Interviewer: The target is a Steinernema protein containing a G-protein coupled receptors family 1 profile domain.

Target sequence: MAENSTFVYGSELQGRGYATRTDLIFGFMTTTFGAIAYGSAVLDLILIKNIKIFHSAFGFFWATRSVAEMFMDVSYALYTGPVTILQIKHMNPYVSIVVYHYAFTFAYLQCIMNLVIAMNRFVAVWFPMRYTTIFSKRICWFVAIFGGCQSISIPALYIIFPYQNIAYGPRARNLNGIFDCSYWALLKTYS

Starting minibinder: DRRRRRIARLFLVFSSLIQLLKDRLQLARFLSSGDSPFSDIFFIIFRIFLELINLIFSIRDLIRD

Designer: None of these binders has been made or tested, so every structure and outcome here is a prediction.

Interviewer: What happens when the binder takes p.Ile18Arg, p.Arg47Glu and p.Leu50Phe?

Designer: Predicted binding is far weaker, so the start remains the running best. Originally, Ile18 rests on target Ile36 and Ala37, Arg47 hydrogen-bonds to target Gln110 and the Ala107 backbone, and Leu50 meets target Asn114 and Leu115. The new design cannot be placed reliably, leaving the cause open.

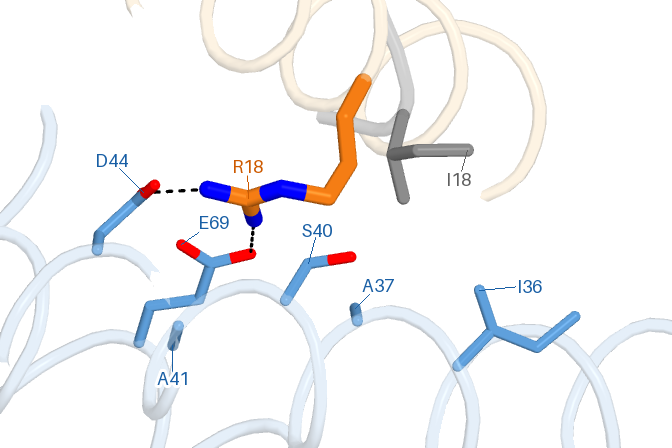
p.Ile18Arg with target Ile36, Ala37 and Glu69; close-ups show old side chains gray, new ones orange and target residues blue. In every panel, a dashed line is a polar contact in that particular model; the text follows the consensus of the predictions, so the two can differ.

Interviewer: And p.Ser16Thr with p.Ser58Asn?

Designer: The pair is predicted to be helpful and becomes the running best. Thr16, like serine, only grazes target Trp62. Position 58, in the second helix, trades a hydrogen bond to target Arg121 for packing against Trp62. That packing may help, but neither replacement is tried alone.

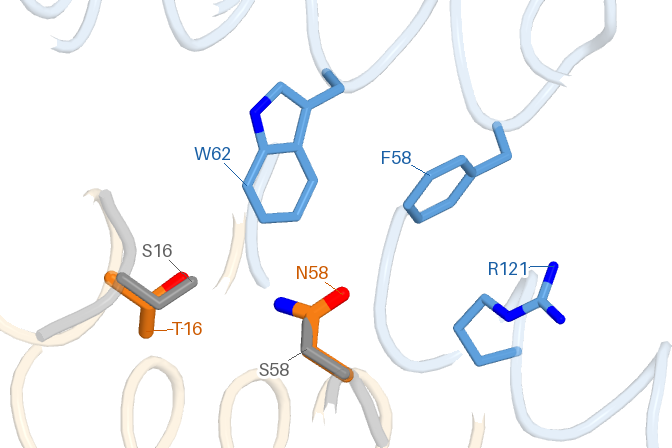
p.Ser58Asn and p.Ser16Thr with target Phe58, Trp62 and Arg121.

Interviewer: What about p.Ser33Trp, p.Pro37Tyr and p.Phe43Trp?

Designer: This design is less likely to bind, by the model, and is dropped. Trp33 hardly reaches the target, and loop position 37 switches from target Phe179 to Trp184. Trp43 keeps target Tyr108 and Cys111 but loses Phe104 and Ala107, perhaps because its larger ring fits poorly.

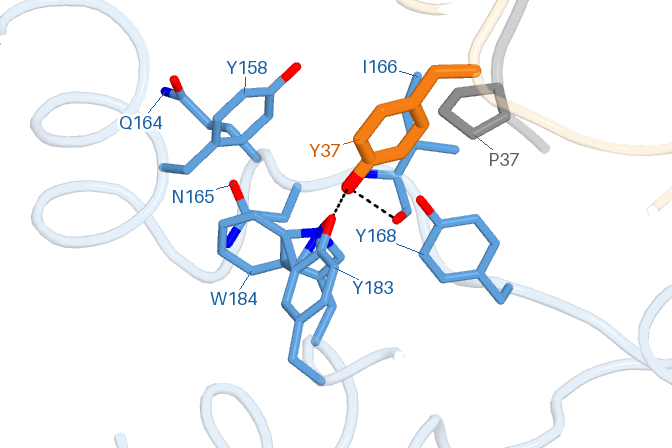
p.Pro37Tyr with target Tyr168, Tyr183 and Trp184.

Interviewer: How do p.Ala8Gln, p.Arg29Phe and p.Ser39Asn fare?

Designer: They are predicted to be very harmful, and no dependable pose emerges. In the running best, Ala8 sits against target Leu47 and Phe54, Arg29 lies on target Phe26 and Leu175, and Ser39 has no lasting partner. Glutamine might crowd alanine's hydrophobic site, but that is conjecture.

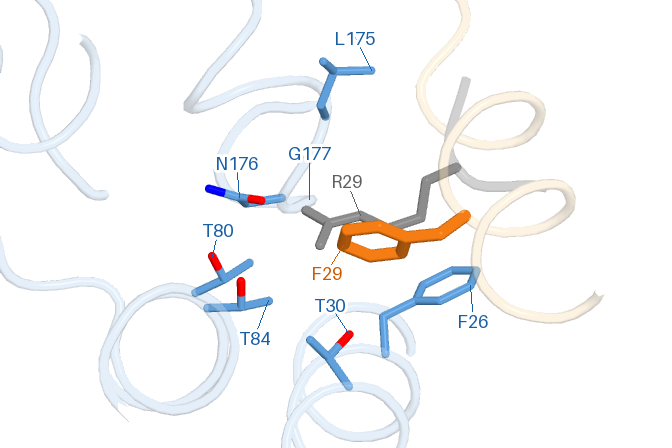
p.Arg29Phe with target Phe26, Thr30 and Leu175.

Interviewer: Suppose we make p.Gln19Glu, p.Leu21Phe and p.Phe57Thr.

Designer: Predicted binding is weaker. Gln19 hydrogen-bonds to target Arg65; glutamate bonds to target Gln110 instead and puts negative charge beside target Glu69, a likely repulsion. Phe21 gains packing on target Met29 and Phe33, but the smaller Thr57 loses target Phe122. The running best stands.

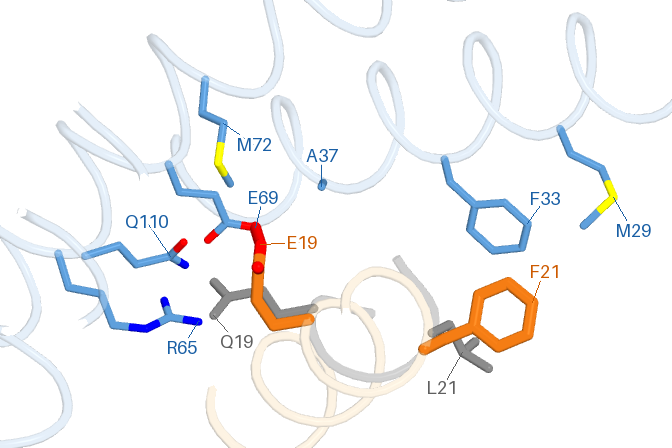
p.Gln19Glu and p.Leu21Phe with target Met29, Phe33, Arg65 and Glu69.

Interviewer: What comes of p.Thr16Asn and p.Ser33Asn?

Designer: They are predicted to be harmless, with no real gain, and are not kept. Both positions go from glancing contact to something firmer: Asn16 lies against target Trp62, and Asn33 hydrogen-bonds to target Asp180. Binder Asn58 loses Trp62, however, which may offset this.

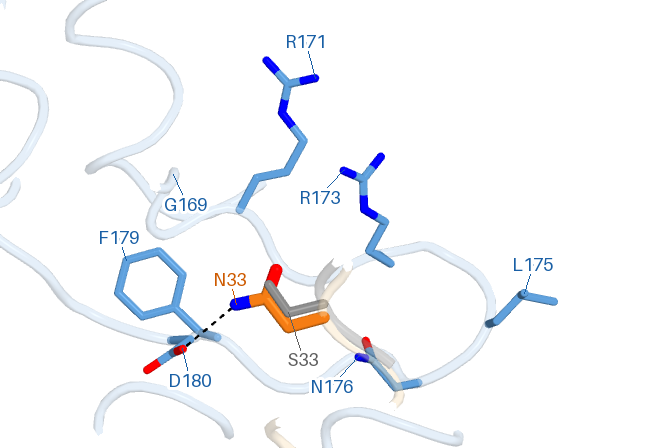
p.Ser33Asn with target Asn176, Phe179 and Asp180.

Interviewer: And p.Leu12Gln with p.Phe46Arg?

Designer: By the model, binding is less likely, so both are discarded. Gln12 keeps target Phe58 and Trp62 but loses leucine's contact with Asp44 and Phe54. Arg46 gives up phenylalanine's packing on target Cys111. Polar groups probably suit these largely hydrophobic sites poorly.

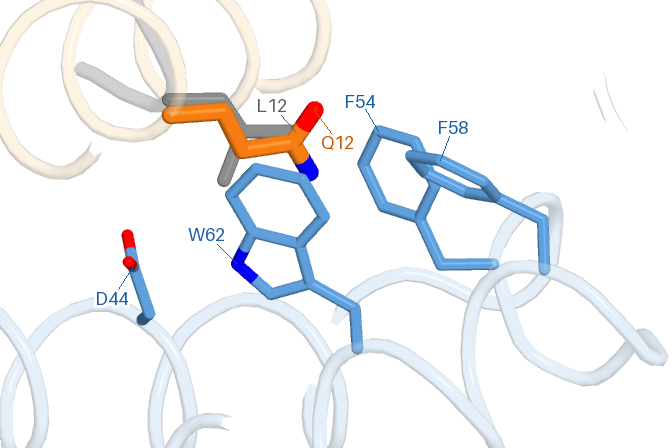
p.Leu12Gln with target Asp44, Phe54, Phe58 and Trp62.

Interviewer: What do p.Leu12Tyr and p.Glu51Arg do?

Designer: They weaken predicted binding sharply and are rejected. Tyr12 also loses target Asp44 and Phe54, though it hydrogen-bonds to target Arg65. Where Glu51 only brushes target Asn114, arginine bonds to target Gln110 but brings positive charge near Arg65. Binder Arg9 likewise nears target Arg121. Repulsion and lost packing may outweigh the new bonds.

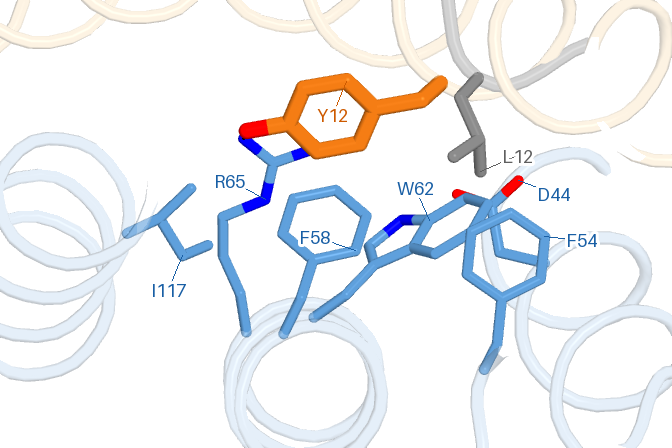
p.Leu12Tyr with target Phe54, Phe58, Trp62 and Arg65.

Interviewer: How about p.Asp35Glu, p.Phe43Met and p.Glu51Pro?

Designer: The model makes this design far less likely to bind, and it is set aside. The binder shifts: loop residue Glu35 hydrogen-bonds to target Ser5, Met43 retains only target Phe104, and Pro51 meets target Asn114. Proline lacks the backbone hydrogen a helix needs, so it may distort the second helix.

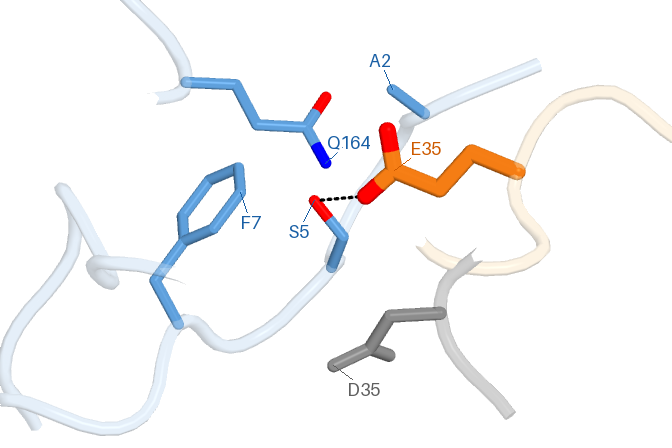
p.Asp35Glu with target Ser5 and Phe7, the old binder laid onto the new pose.

Interviewer: What follows from p.Arg9Glu, p.Pro37Gly and p.Phe43His?

Designer: Much weaker predicted binding, so the running best holds. Position 9 lets go of target Phe54, and position 37 of target Phe179. The more polar His43 keeps target Tyr108 and Cys111 but loses Phe104 and Ala107. Packing thins at each site, and glycine may also loosen the loop.

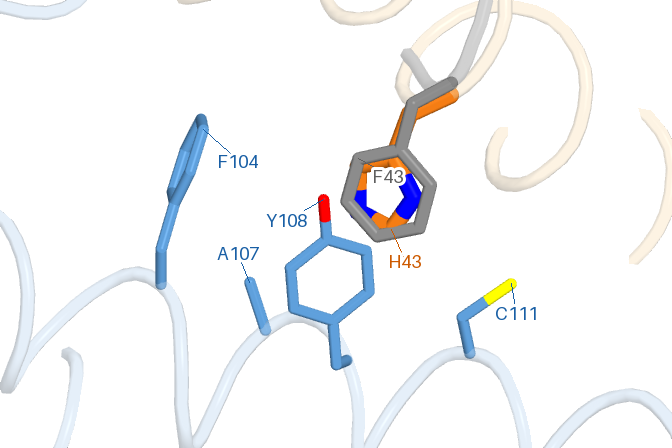
p.Phe43His with target Phe104, Ala107, Tyr108 and Cys111.

Interviewer: And p.Gln19His with p.Arg29Ile?

Designer: These are predicted to be harmful and are left behind. His19 stays against target Glu69 but lacks glutamine's hydrogen bond to target Arg65. Ile29 keeps target Phe26 and loses Leu175. The missing bond may contribute, though these contacts cannot settle it.

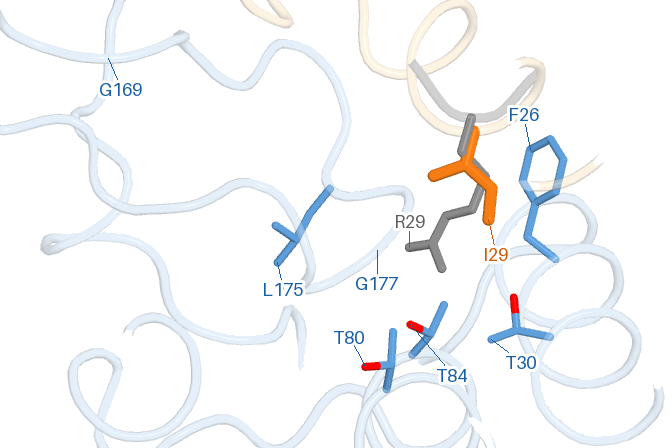
p.Arg29Ile with target Phe26, Thr30 and Leu175.

Interviewer: What if p.Ile18Arg is paired with p.Leu25Asn?

Designer: Predicted binding weakens, and the pair is dropped. Arg18 loses target Ile36 but gains a hydrogen bond to target Ser40 and a salt bridge to Glu69. Asn25 abandons leucine's whole patch of target Phe26, Met29, Thr30 and Phe33. A small amide is probably poor cover for that greasy surface.

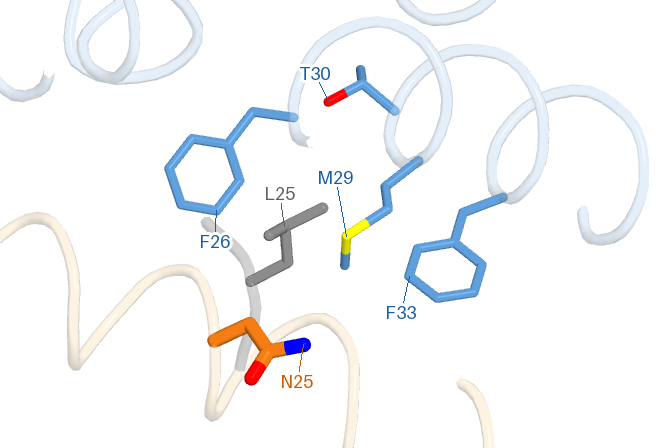
p.Leu25Asn with target Phe26, Met29, Thr30 and Phe33.

Interviewer: How does the model treat p.Asp40Glu and p.Asn58Leu?

Designer: Predicted binding is about unchanged, as is the running best. Glu40 preserves aspartate's hydrogen bond to target Tyr100, and Leu58 lies on target Trp62 as asparagine does. Each newcomer seems able to do its predecessor's job.

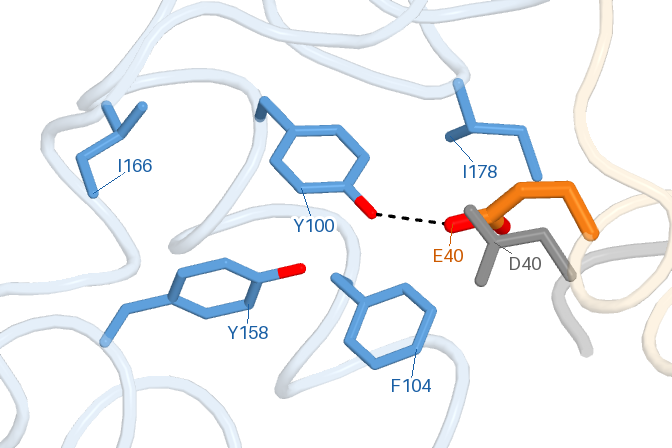
p.Asp40Glu with target Tyr100 and Phe104.

Interviewer: And p.Leu25Val, p.Arg29Thr and p.Leu50Ile?

Designer: They are predicted to be harmless, but are not adopted. In a shifted pose, Val25 still covers target Met29 and Phe33, Thr29 has no stable contact, and Ile50 keeps target Asn114 and Leu115. Staying hydrophobic may suffice at 25 and 50. Binder Gln19 loses its bond to target Arg65, so that bond appears dispensable here.

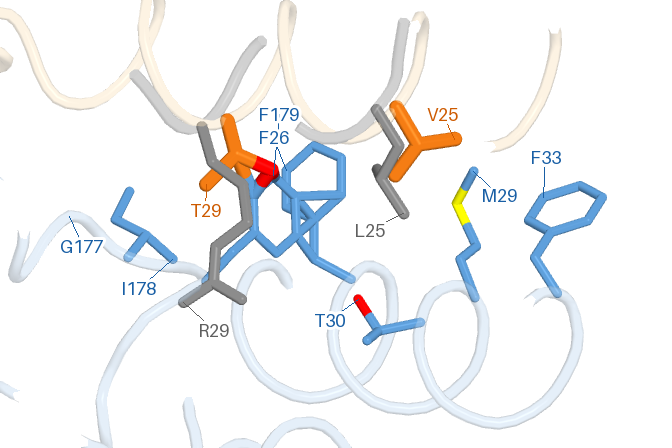
p.Arg29Thr and p.Leu25Val with target Phe26, Met29, Thr30 and Phe33.

Interviewer: What about p.Phe30Leu, p.Phe46Glu and p.Glu51Met?

Designer: The design is less likely to bind, by the model, and goes no further. Positions 30 and 51 have little target contact before or after. Glu46 loses target Cys111, as arginine does, suggesting that neither charge substitutes for phenylalanine there.

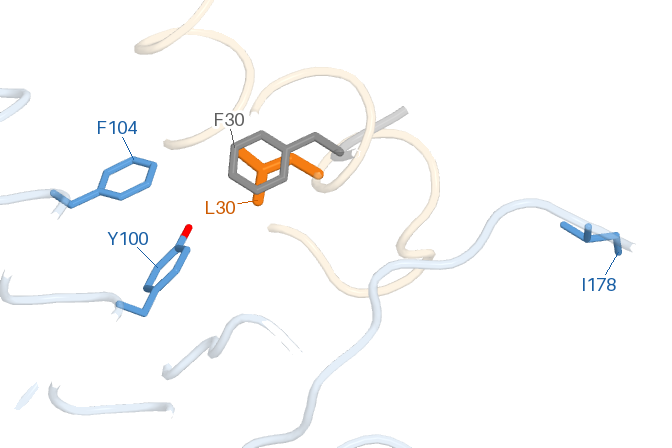
p.Phe30Leu with target Tyr100, Phe104 and Ile178.

Interviewer: What happens with p.Ala8Ser and p.Phe11Tyr?

Designer: Predicted binding is far weaker, so neither stays. Ser8 retains target Leu47 and Phe54. Tyr11 keeps Leu47, adds target Leu43 and Asp44, and hydrogen-bonds to the target's Ser40 backbone. Those contacts don't explain the fall. Burying hydroxyls may be costly, and binder Arg9 leaves Phe54 and approaches the like-charged target Arg121.

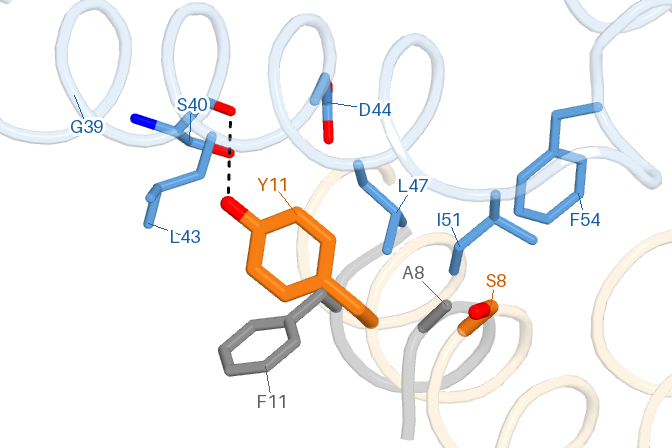
p.Phe11Tyr and p.Ala8Ser with target Ser40, Leu43, Leu47 and Phe54.

Interviewer: And p.Arg29Leu, p.Phe43Met and p.Arg47Asn?

Designer: Predicted binding is stronger, making this the running best. The pose shifts, and Leu29 keeps target Phe26 while losing Leu175. Flexible Met43 covers target Phe104, Ala107, Tyr108 and Cys111, as phenylalanine does. Asn47 trades arginine's hydrogen bonds to target Ala107 and Gln110 for one to Asn114. Binder Gln26 and Phe30 now reach Phe104 too. The combination may seat the helices better; Met43's earlier poor showing, alongside Pro51, suggests context matters.

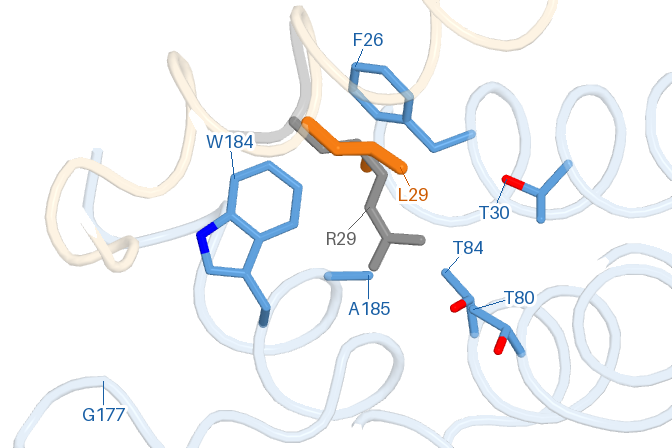
p.Arg29Leu with target Phe26, Thr30 and Trp184.

Interviewer: What do p.Phe11Val, p.Leu21Ala and p.Asn47Arg do to that design?

Designer: They leave predicted binding much the same and are not kept. Val11 holds target Leu47 and adds Leu43, while Ala21, like leucine, merely skims target Phe33. Arg47 swaps the bond to target Asn114 for its earlier bonds to Ala107 and Gln110, so either arrangement seems workable.

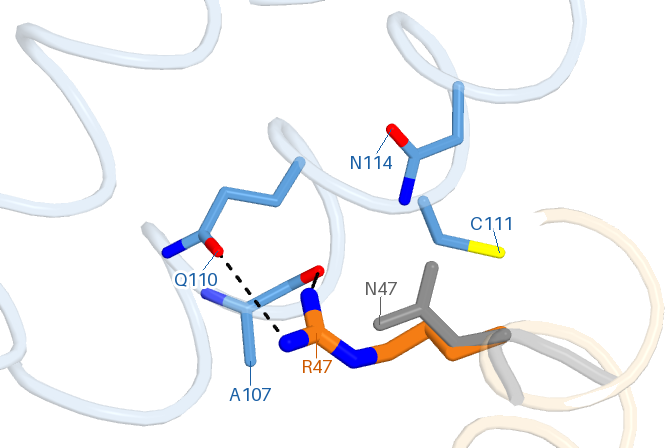
p.Asn47Arg with target Ala107, Gln110, Cys111 and Asn114.

Interviewer: Which design is best overall?

Designer: The one carrying p.Ser16Thr, p.Arg29Leu, p.Phe43Met, p.Arg47Asn and p.Ser58Asn. Its modelled interface is confident, and its predicted binding is far stronger than the start's.

Final sequence: DRRRRRIARLFLVFSTLIQLLKDRLQLALFLSSGDSPFSDIFMIIFNIFLELINLIFNIRDLIRD

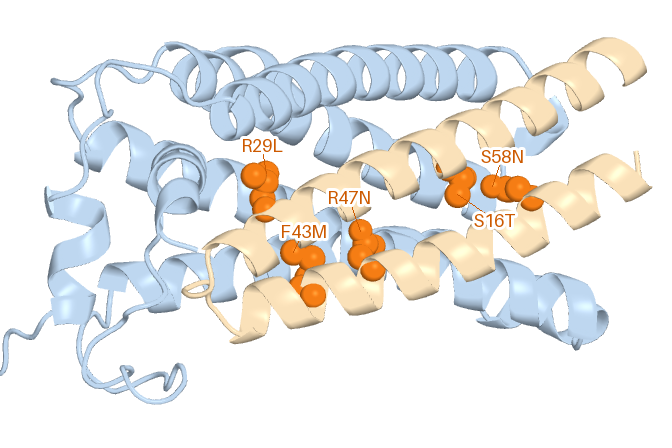
The final complex, with the target pale blue, the binder pale orange and side chains that differ from the start as orange spheres.

Interviewer: So what does this target want from a binder?

Designer: The predictions favor hydrophobic packing along both helices, though grouped replacements make individual preferences tentative. On the first helix, that means Ala8 and Leu12 at target Phe54, phenylalanine or valine at 11 against target Leu47, Ile18 on target Ile36, and leucine or valine at 25 over target Met29 and Phe33. On the second, they favor methionine or phenylalanine at 43 by target Phe104 and Tyr108, Phe46 on target Cys111, leucine or isoleucine at 50 by target Leu115, and Phe57 on target Phe122.

The favored polar residues have matching partners: binder Ser15 with target Asp44, neutral Gln19 with target Arg65, Lys22 with target Glu69 and Asp73, an acid at 40 with target Tyr100, Asn54 with the target backbone, and Asp61 with target Arg121. Position 47 accepts asparagine or arginine.

The predictions lean against polar or charged groups at binder positions 8, 12, 25 and 46, arginine at 18, tryptophan or histidine at 43, proline within a helix, and like charges beside target Arg65, Glu69 or Arg121. New hydrogen bonds do not reliably make up for lost packing.